# Nanobody mutations at the interface with a tail assembly chaperone

The target was a tail assembly chaperone.

Target sequence: MFDVTTLSKRYFGLRLTVEADDGKRDIDLEIEPPKLKTMKRLMALSKSGEDENQIDMLTDAMQKLLSKNKSGYKVPRELIEELNFDELQAILEAFLSWIAEVQNQKN

Starting nanobody sequence: DVQLQESGGGLVQAGGSLRLSCAASGSTDSIFFSGWWRQAPGKEREFVARINWFGYIRLADSVKGRFTISIDSAENTLALQMNRLKPEDTAVYYCFALSFGYYWGQGTQVTVSS

In silico complex, binder last:
């Protein structure tokens, strides 16, 4: 019987550095591979352009994505909302590239 | 699956321009970003440019100010406008797309003569 729970897990390492009133703070996350449902939601956002609903949906999707991590840290929505758009794009591009590299290795 | 077909390569004199095109077919609604890599003889493959599904662009430092990348979503085509070409731009240029994997075209030769 094949037991998927015995498979090695790979994590995407992400460090977020935020400036708080009391100084810089680093948050290190080990993000789980996403479910197909999560990936489909992200792709659906590309068709809506840059309206306000798309930004809110992207923020929600990113919060859920990053909150699926090894330590069980629930990423506050406020932390995502403090990222500028370039930072959010850079995180998403790095994550998607990582997913694609893992997929290519198995093929 | 995504299928990619490059066109527009050729021979050009230094200082000249070329425009590469990449036609995408198949599951094109699933592309997160796309772009161009190049490989000169005897060298490792080198990043050139990419654009993501929000329209954000990144260019390699070696081509900034000379190359422009754009996408025509109505035609499912990706373009690379290459201006002020140099002999060191000589390479096979590969179109790529990131979806649920990396997909690559067959490549198109660009040769810049001095």
């Amino acid at each position: 019987m094949f037991d998927v729970t015995t498979l090695s897990k790979r994590y995407f390492g992400l460090r977020l550095t935020v400036e708080a009133d009391d100084g810089k703070r680093d948050i290190d996350l080990e993000i789980e591979p996403p479910k197909l449902k999560t990936m489909k939601r992200l792709m659906a956002l590309s068709k809506s352009g840059e309206d306000e609903n798309q930004i809110d949906m992207l923020t929600d999707a990113m919060q859920k994505l990053l909150s699926k991590n090894k330590s069980g840290y629930k990423v506050p929505r406020e932390l995502i909302e403090e990222l500028n758009f370039d930072e959010l794009q850079a995180i998403l591009e790095a994550f998607l590239s990582w997913i694609a590299e893992v997929q290519n290795q198995k093929n | 699956d995504v299928q990619l077909q490059e066109s527009g390569g050729g021979l050009v004199q230094a200082g000249g321009s070329l425009r590469l095109s990449c036609a995408a077919s198949g599951s094109t609604d699933s592309i997160f970003f796309s772009g161009w890599w190049r490989q000169a003889p005897g060298k490792e493959r080198e990043f050139v440019a990419r654009i993501n599904w929000f329209g954000y662009i990144r260019l390699a430092d070696s081509v900034k100010g000379r190359f422009t990348i754009s996408i025509d979503s109505a035609e499912n085509t990706l373009a690379l406008q290459m201006n002020r070409l140099k002999p060191e731009d000589t390479a096979v240029y590969y179109c790529f797309a990131l979806s649920f994997g990396y997909y690559w075209g067959q490549g198109t030769q660009v040769t810049v003569s001095s």

All structures and binding outcomes described here were predicted by a model, and none was measured experimentally.

## CDR1 and CDR2 along the target helices

The first candidate changed N to S at binder position 52 (numbered sequentially), in CDR2. The starting design had no reliable pose, so the contacts of N52 were unknown. With this mutation, the binder was predicted to bind more tightly, and it became the current lead. S52 formed a hydrogen bond to target Q89, suggesting that a short hydroxyl side chain suited the site.

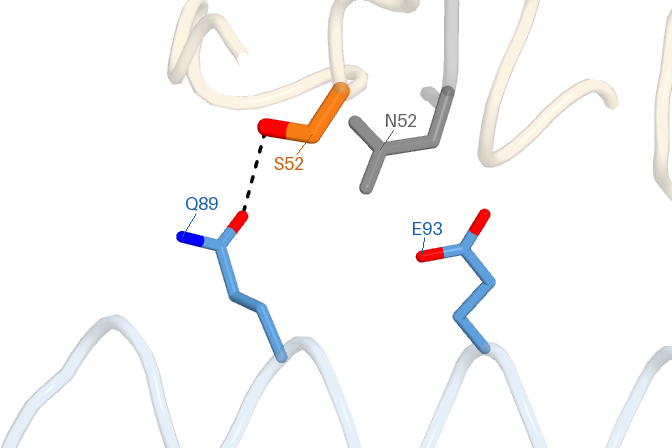
N to S at position 52 near target Q89 and E93, with the old side chain gray, the new one orange and target residues blue. These views use one predicted model apiece and draw its polar contacts as dashes; some don't hold up in repeat predictions, and the text doesn't count them.

The next mutation was D to N at position 29 in CDR1, where the aspartate lay against target K47 and made a backbone hydrogen bond to target S46. Per the model, recognition was probably left intact, and the lead was unchanged. Asparagine kept both contacts, and binder L98 gained one with target S97, so the negative charge seemed dispensable here.

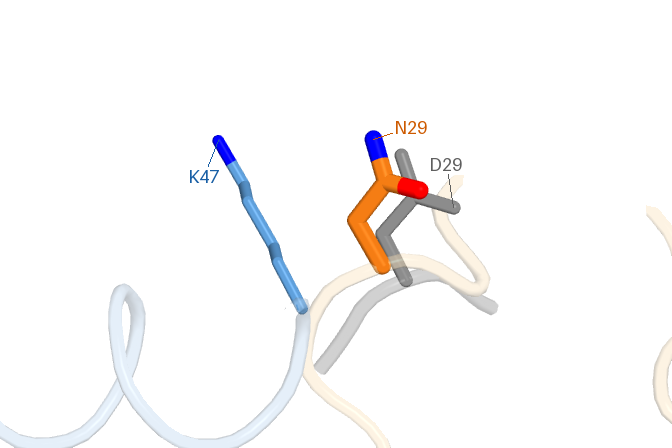
D to N at position 29, beside target K47.

One candidate paired F to L at position 33 with L to I at position 98. F33 had rested on target Q89, L92, E93 and L96, and CDR3 residue L98 on the latter two. The variant behaved as a severely compromised binder in the prediction and was discarded. No reliable pose emerged. Packing over this helix may have suffered, though neither mutation was tested alone.

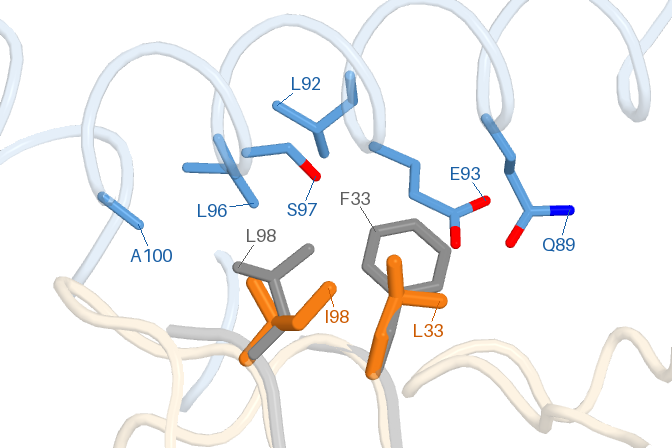
F to L at position 33 and L to I at position 98, with target Q89, L92, E93 and L96.

F to Y at position 32 was combined with W to P at position 53. F32 had contacted target L42, S46, L92 and L96, and W53 target L45, L58 and L92. The variant was predicted to bind less strongly than the current lead and was dropped. Its placement was uncertain; a hydroxyl among leucines or a proline constraining CDR2 could have been responsible.

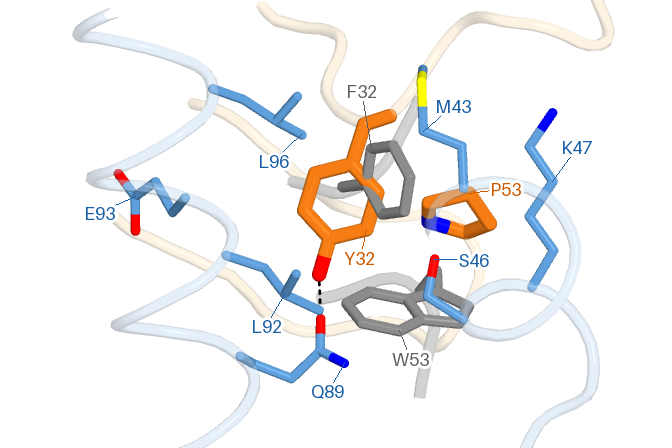
F to Y at position 32 and W to P at position 53, with target S46, L92 and L96.

## CDR3 and the charge pair at target E93

F to I at position 100 altered a CDR3 residue that sat on target M39, L42, M43 and L96. The swap left an about equally good predicted binder and was not adopted. Isoleucine reached only the two methionines, while binder W53 gained a hydrogen bond to the target L45 backbone and contact with target S46. A smaller hydrophobic group apparently sufficed, perhaps helped by those gains.

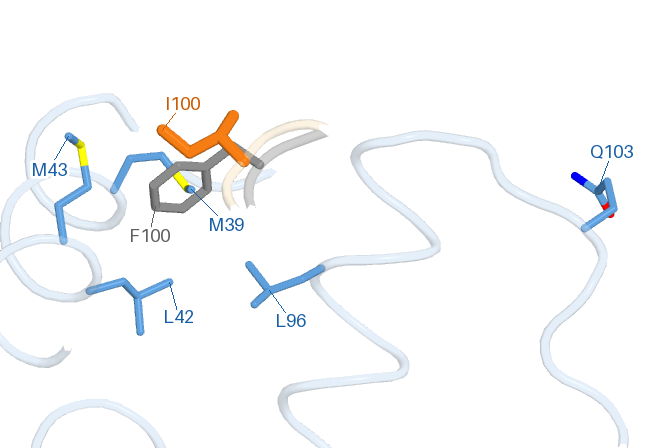
F to I at position 100, with target M39, L42, M43 and L96.

Another candidate carried R to H at position 50 and F to Q at position 100. R50 had formed a salt bridge with target E93, and F100 had covered the methionine patch. With both mutations, the modelled binder appeared to bind less tightly, so the lead stood. It had no dependable pose. Loss of the charge pair, a polar amide on a nonpolar surface, or both might explain the decline.

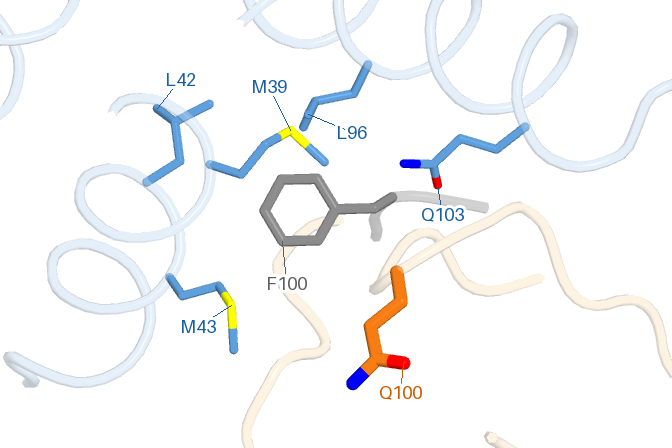
F to Q at position 100, with target M39, L42, M43 and L96.

Y to H at position 102 replaced a ring lying against target S97 and A100. According to the model, this probably left recognition unchanged, and tyrosine was retained. Histidine kept both contacts and added a hydrogen bond to S97, while binder W53 reached target S46. Either ring seemed adequate.

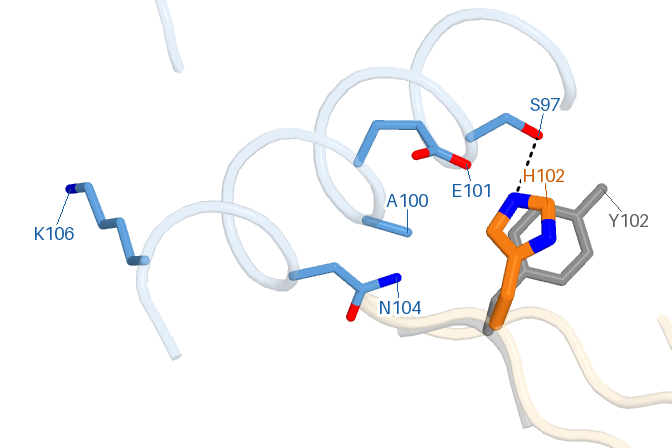
Y to H at position 102, near target S97 and A100.

F to D at position 100 again replaced the ring over target M39, L42, M43 and L96. This candidate behaved as a much poorer binder in the model and was rejected. It could not be placed reliably. Since isoleucine had been tolerated, the likely problem was the cost of burying a charge against hydrophobic residues.

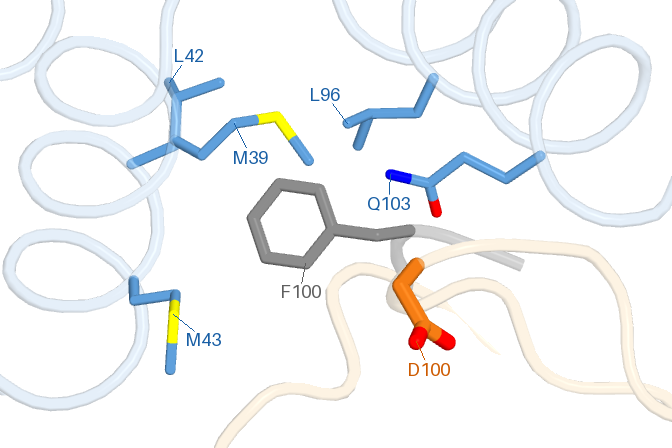
F to D at position 100, with target M39, L42, M43 and L96.

## Side chains around target L58 and L92

W to L at position 53 changed the residue touching target L45, L58 and L92. The variant was computed to bind about as strongly as the current lead and was not carried forward. Leucine touched target S46 instead, and binder F100 gained a backbone hydrogen bond to target Q103. The large indole was apparently not essential.

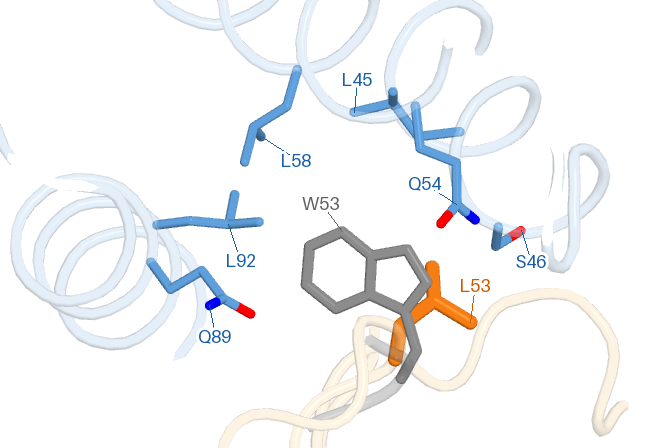
W to L at position 53, with target L45, S46, L58 and L92.

F to K at position 33 exchanged the ring spanning target Q89, L92, E93 and L96. The swap left a far weaker predicted binder, which was set aside. No trustworthy pose was found. Although lysine could in principle pair with E93, it probably could not replace a flat ring against the two leucines.

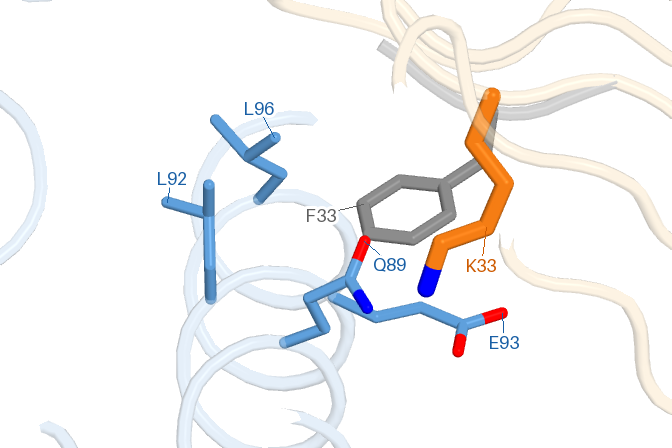
F to K at position 33, with target Q89, L92, E93 and L96.

F to H at binder position 54 altered a side chain nestled among target Q54, I55, L58 and F85. With histidine, predicted binding was much less tight, and the lead stayed. The pose was unresolved, but a smaller, more polar ring plausibly suited this largely hydrophobic site poorly.

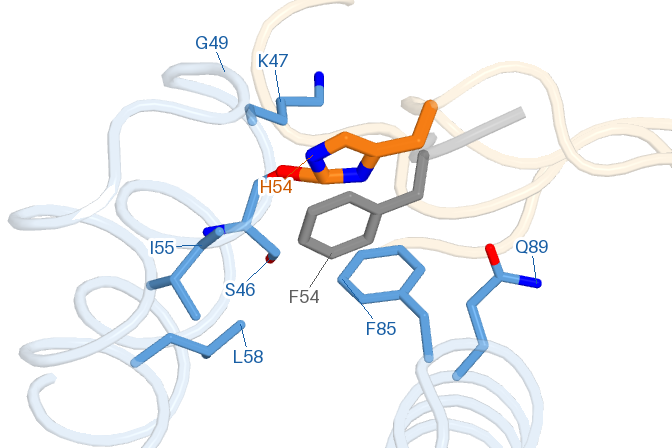
F to H at position 54, with target I55, L58 and F85.

## CDR2 facing target F85 to E93

W to I at position 53 was tested together with Y to S at position 56. W53 had touched target L45, L58 and L92, and Y56 target Q89. Per the model, the pair probably enhanced recognition, and both mutations entered the current lead. I53 lay against target S46, S56 kept the Q89 contact and hydrogen-bonded to target D86, and binder L98 reached target S97. The new hydrogen bond may have helped, but the two contributions were not separated.

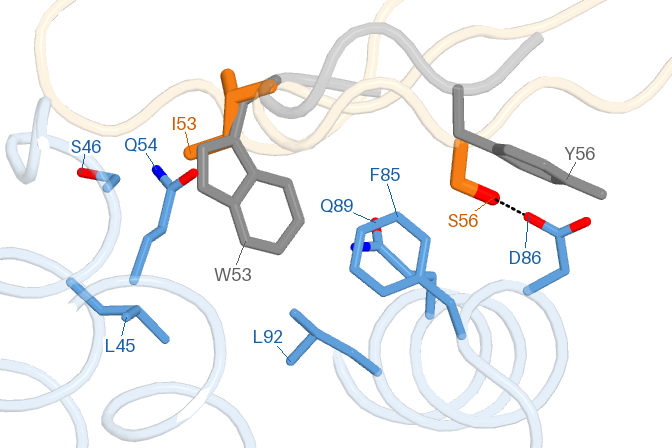
W to I at position 53 and Y to S at position 56, with target S46, D86 and Q89.

S to N at position 56 then replaced the serine that bonded to target D86 and touched target Q89. The candidate behaved as a badly compromised binder in the prediction, so serine was kept. No pose could be assigned with confidence. The longer amide perhaps could not reproduce the geometry of the hydroxyl's hydrogen bond.

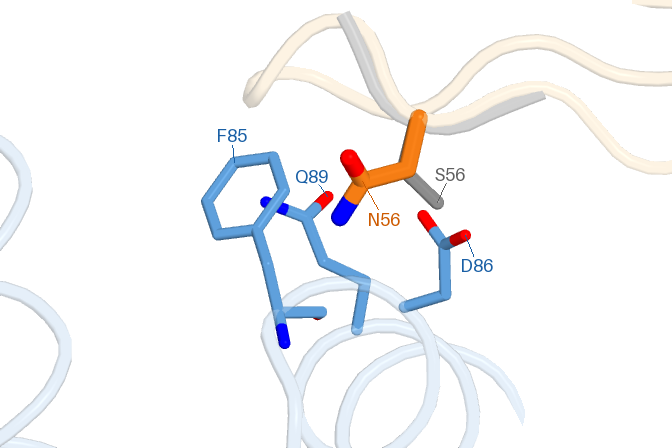
S to N at position 56, with target F85, D86 and Q89.

F to W at binder position 54 changed a ring that now contacted target L45, Q54, L58, F85 and Q89. The variant was predicted to bind more strongly than the current lead and replaced it. Tryptophan met target Q54, F85, Q89 and L92. The larger ring may have filled the site better, although the shifted contacts alone did not explain the gain.

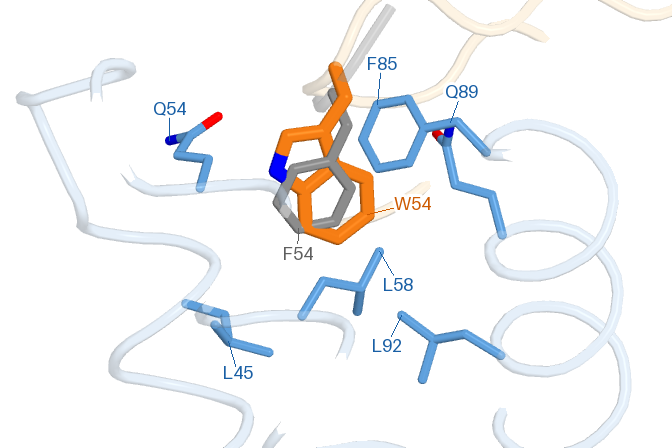
F to W at position 54, with target Q54, F85, Q89 and L92.

R to T at position 50 replaced the arginine paired with target E93. This left a much weaker binder in the model, and arginine was retained. The pose was uncertain, but threonine is short and neutral and cannot form a salt bridge. That loss was the likely cause, consistent with the earlier candidate carrying histidine here.

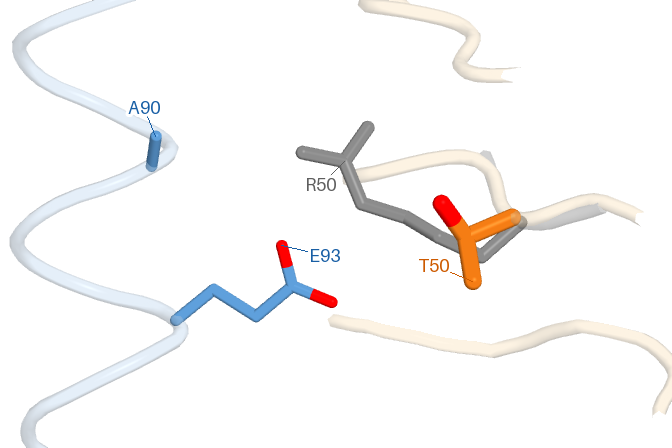
R to T at position 50, near target A90 and E93.

A further candidate combined W to F at position 54 with S to R at position 56. W54 had rested on target Q54, F85, Q89 and L92, and S56 had bonded to target D86. With these mutations, the binder was expected to bind far less tightly, and neither was kept. It lacked a reliable pose, unlike the earlier lead that differed from it only by having S56. Arginine was therefore the likelier cause, perhaps being too bulky despite a charge complementary to D86.

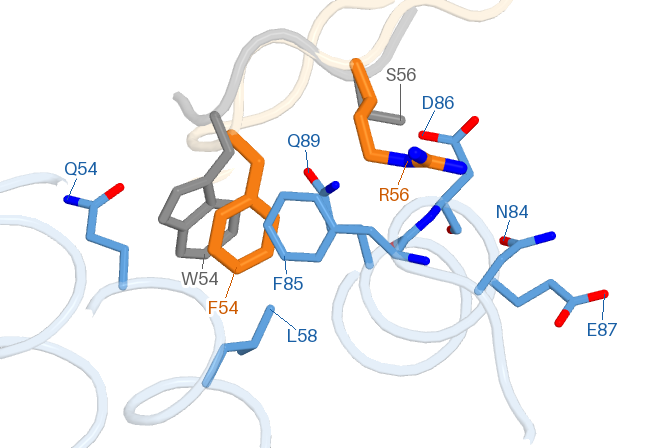
W to F at position 54 and S to R at position 56, with target Q54, F85, D86 and Q89.

## The CDR1 backbone at target S46

S to G at position 30 changed a residue that only grazed target M43 and S46. In the model, this probably enhanced recognition, and the candidate became the current lead. G30 took over from binder D29 in making a backbone hydrogen bond to target S46. D29 formed a salt bridge with target K47, and binder F32 gained contacts with target L45 and L92. The flexibility of glycine may have let the loop settle more closely.

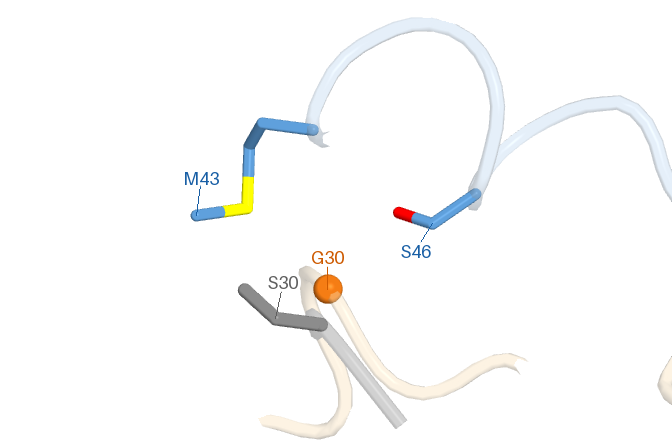
S to G at position 30, beside target M43 and S46.

## The whole interface

The best design carried S52, I53, S56, W54 and G30, and was predicted to bind far better than the starting nanobody.

Final sequence: DVQLQESGGGLVQAGGSLRLSCAASGSTDGIFFSGWWRQAPGKEREFVARISIWGSIRLADSVKGRFTISIDSAENTLALQMNRLKPEDTAVYYCFALSFGYYWGQGTQVTVSS

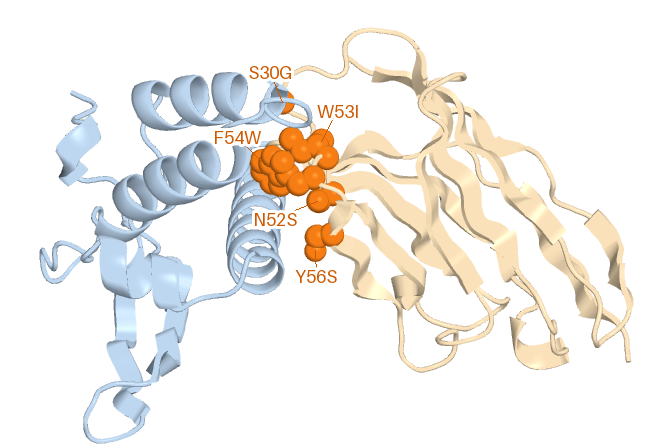
The final complex, with the target pale blue, the binder pale orange and side chains that differ from the start as orange spheres.

The predictions favored a binder that covered the target's hydrophobic helical surface with nonpolar side chains. Binder F32 and F33 lay over target L92 and L96. At position 54, near target L58 and F85, tryptophan was preferred to phenylalanine, while position 100 accepted phenylalanine or isoleucine against target M39 and M43. Position 53 did not need an aromatic ring, and position 102 took tyrosine or histidine.

Around this core, the model favored arginine at position 50 for target E93, which also paired with binder R58 in the final design. It preferred small serines at positions 52 and 56 for target Q89 and D86, and glycine at position 30 beside target S46. The predictions argued against charged or polar replacements at positions 33, 54 and 100, loss of the arginine at position 50, and larger side chains at position 56.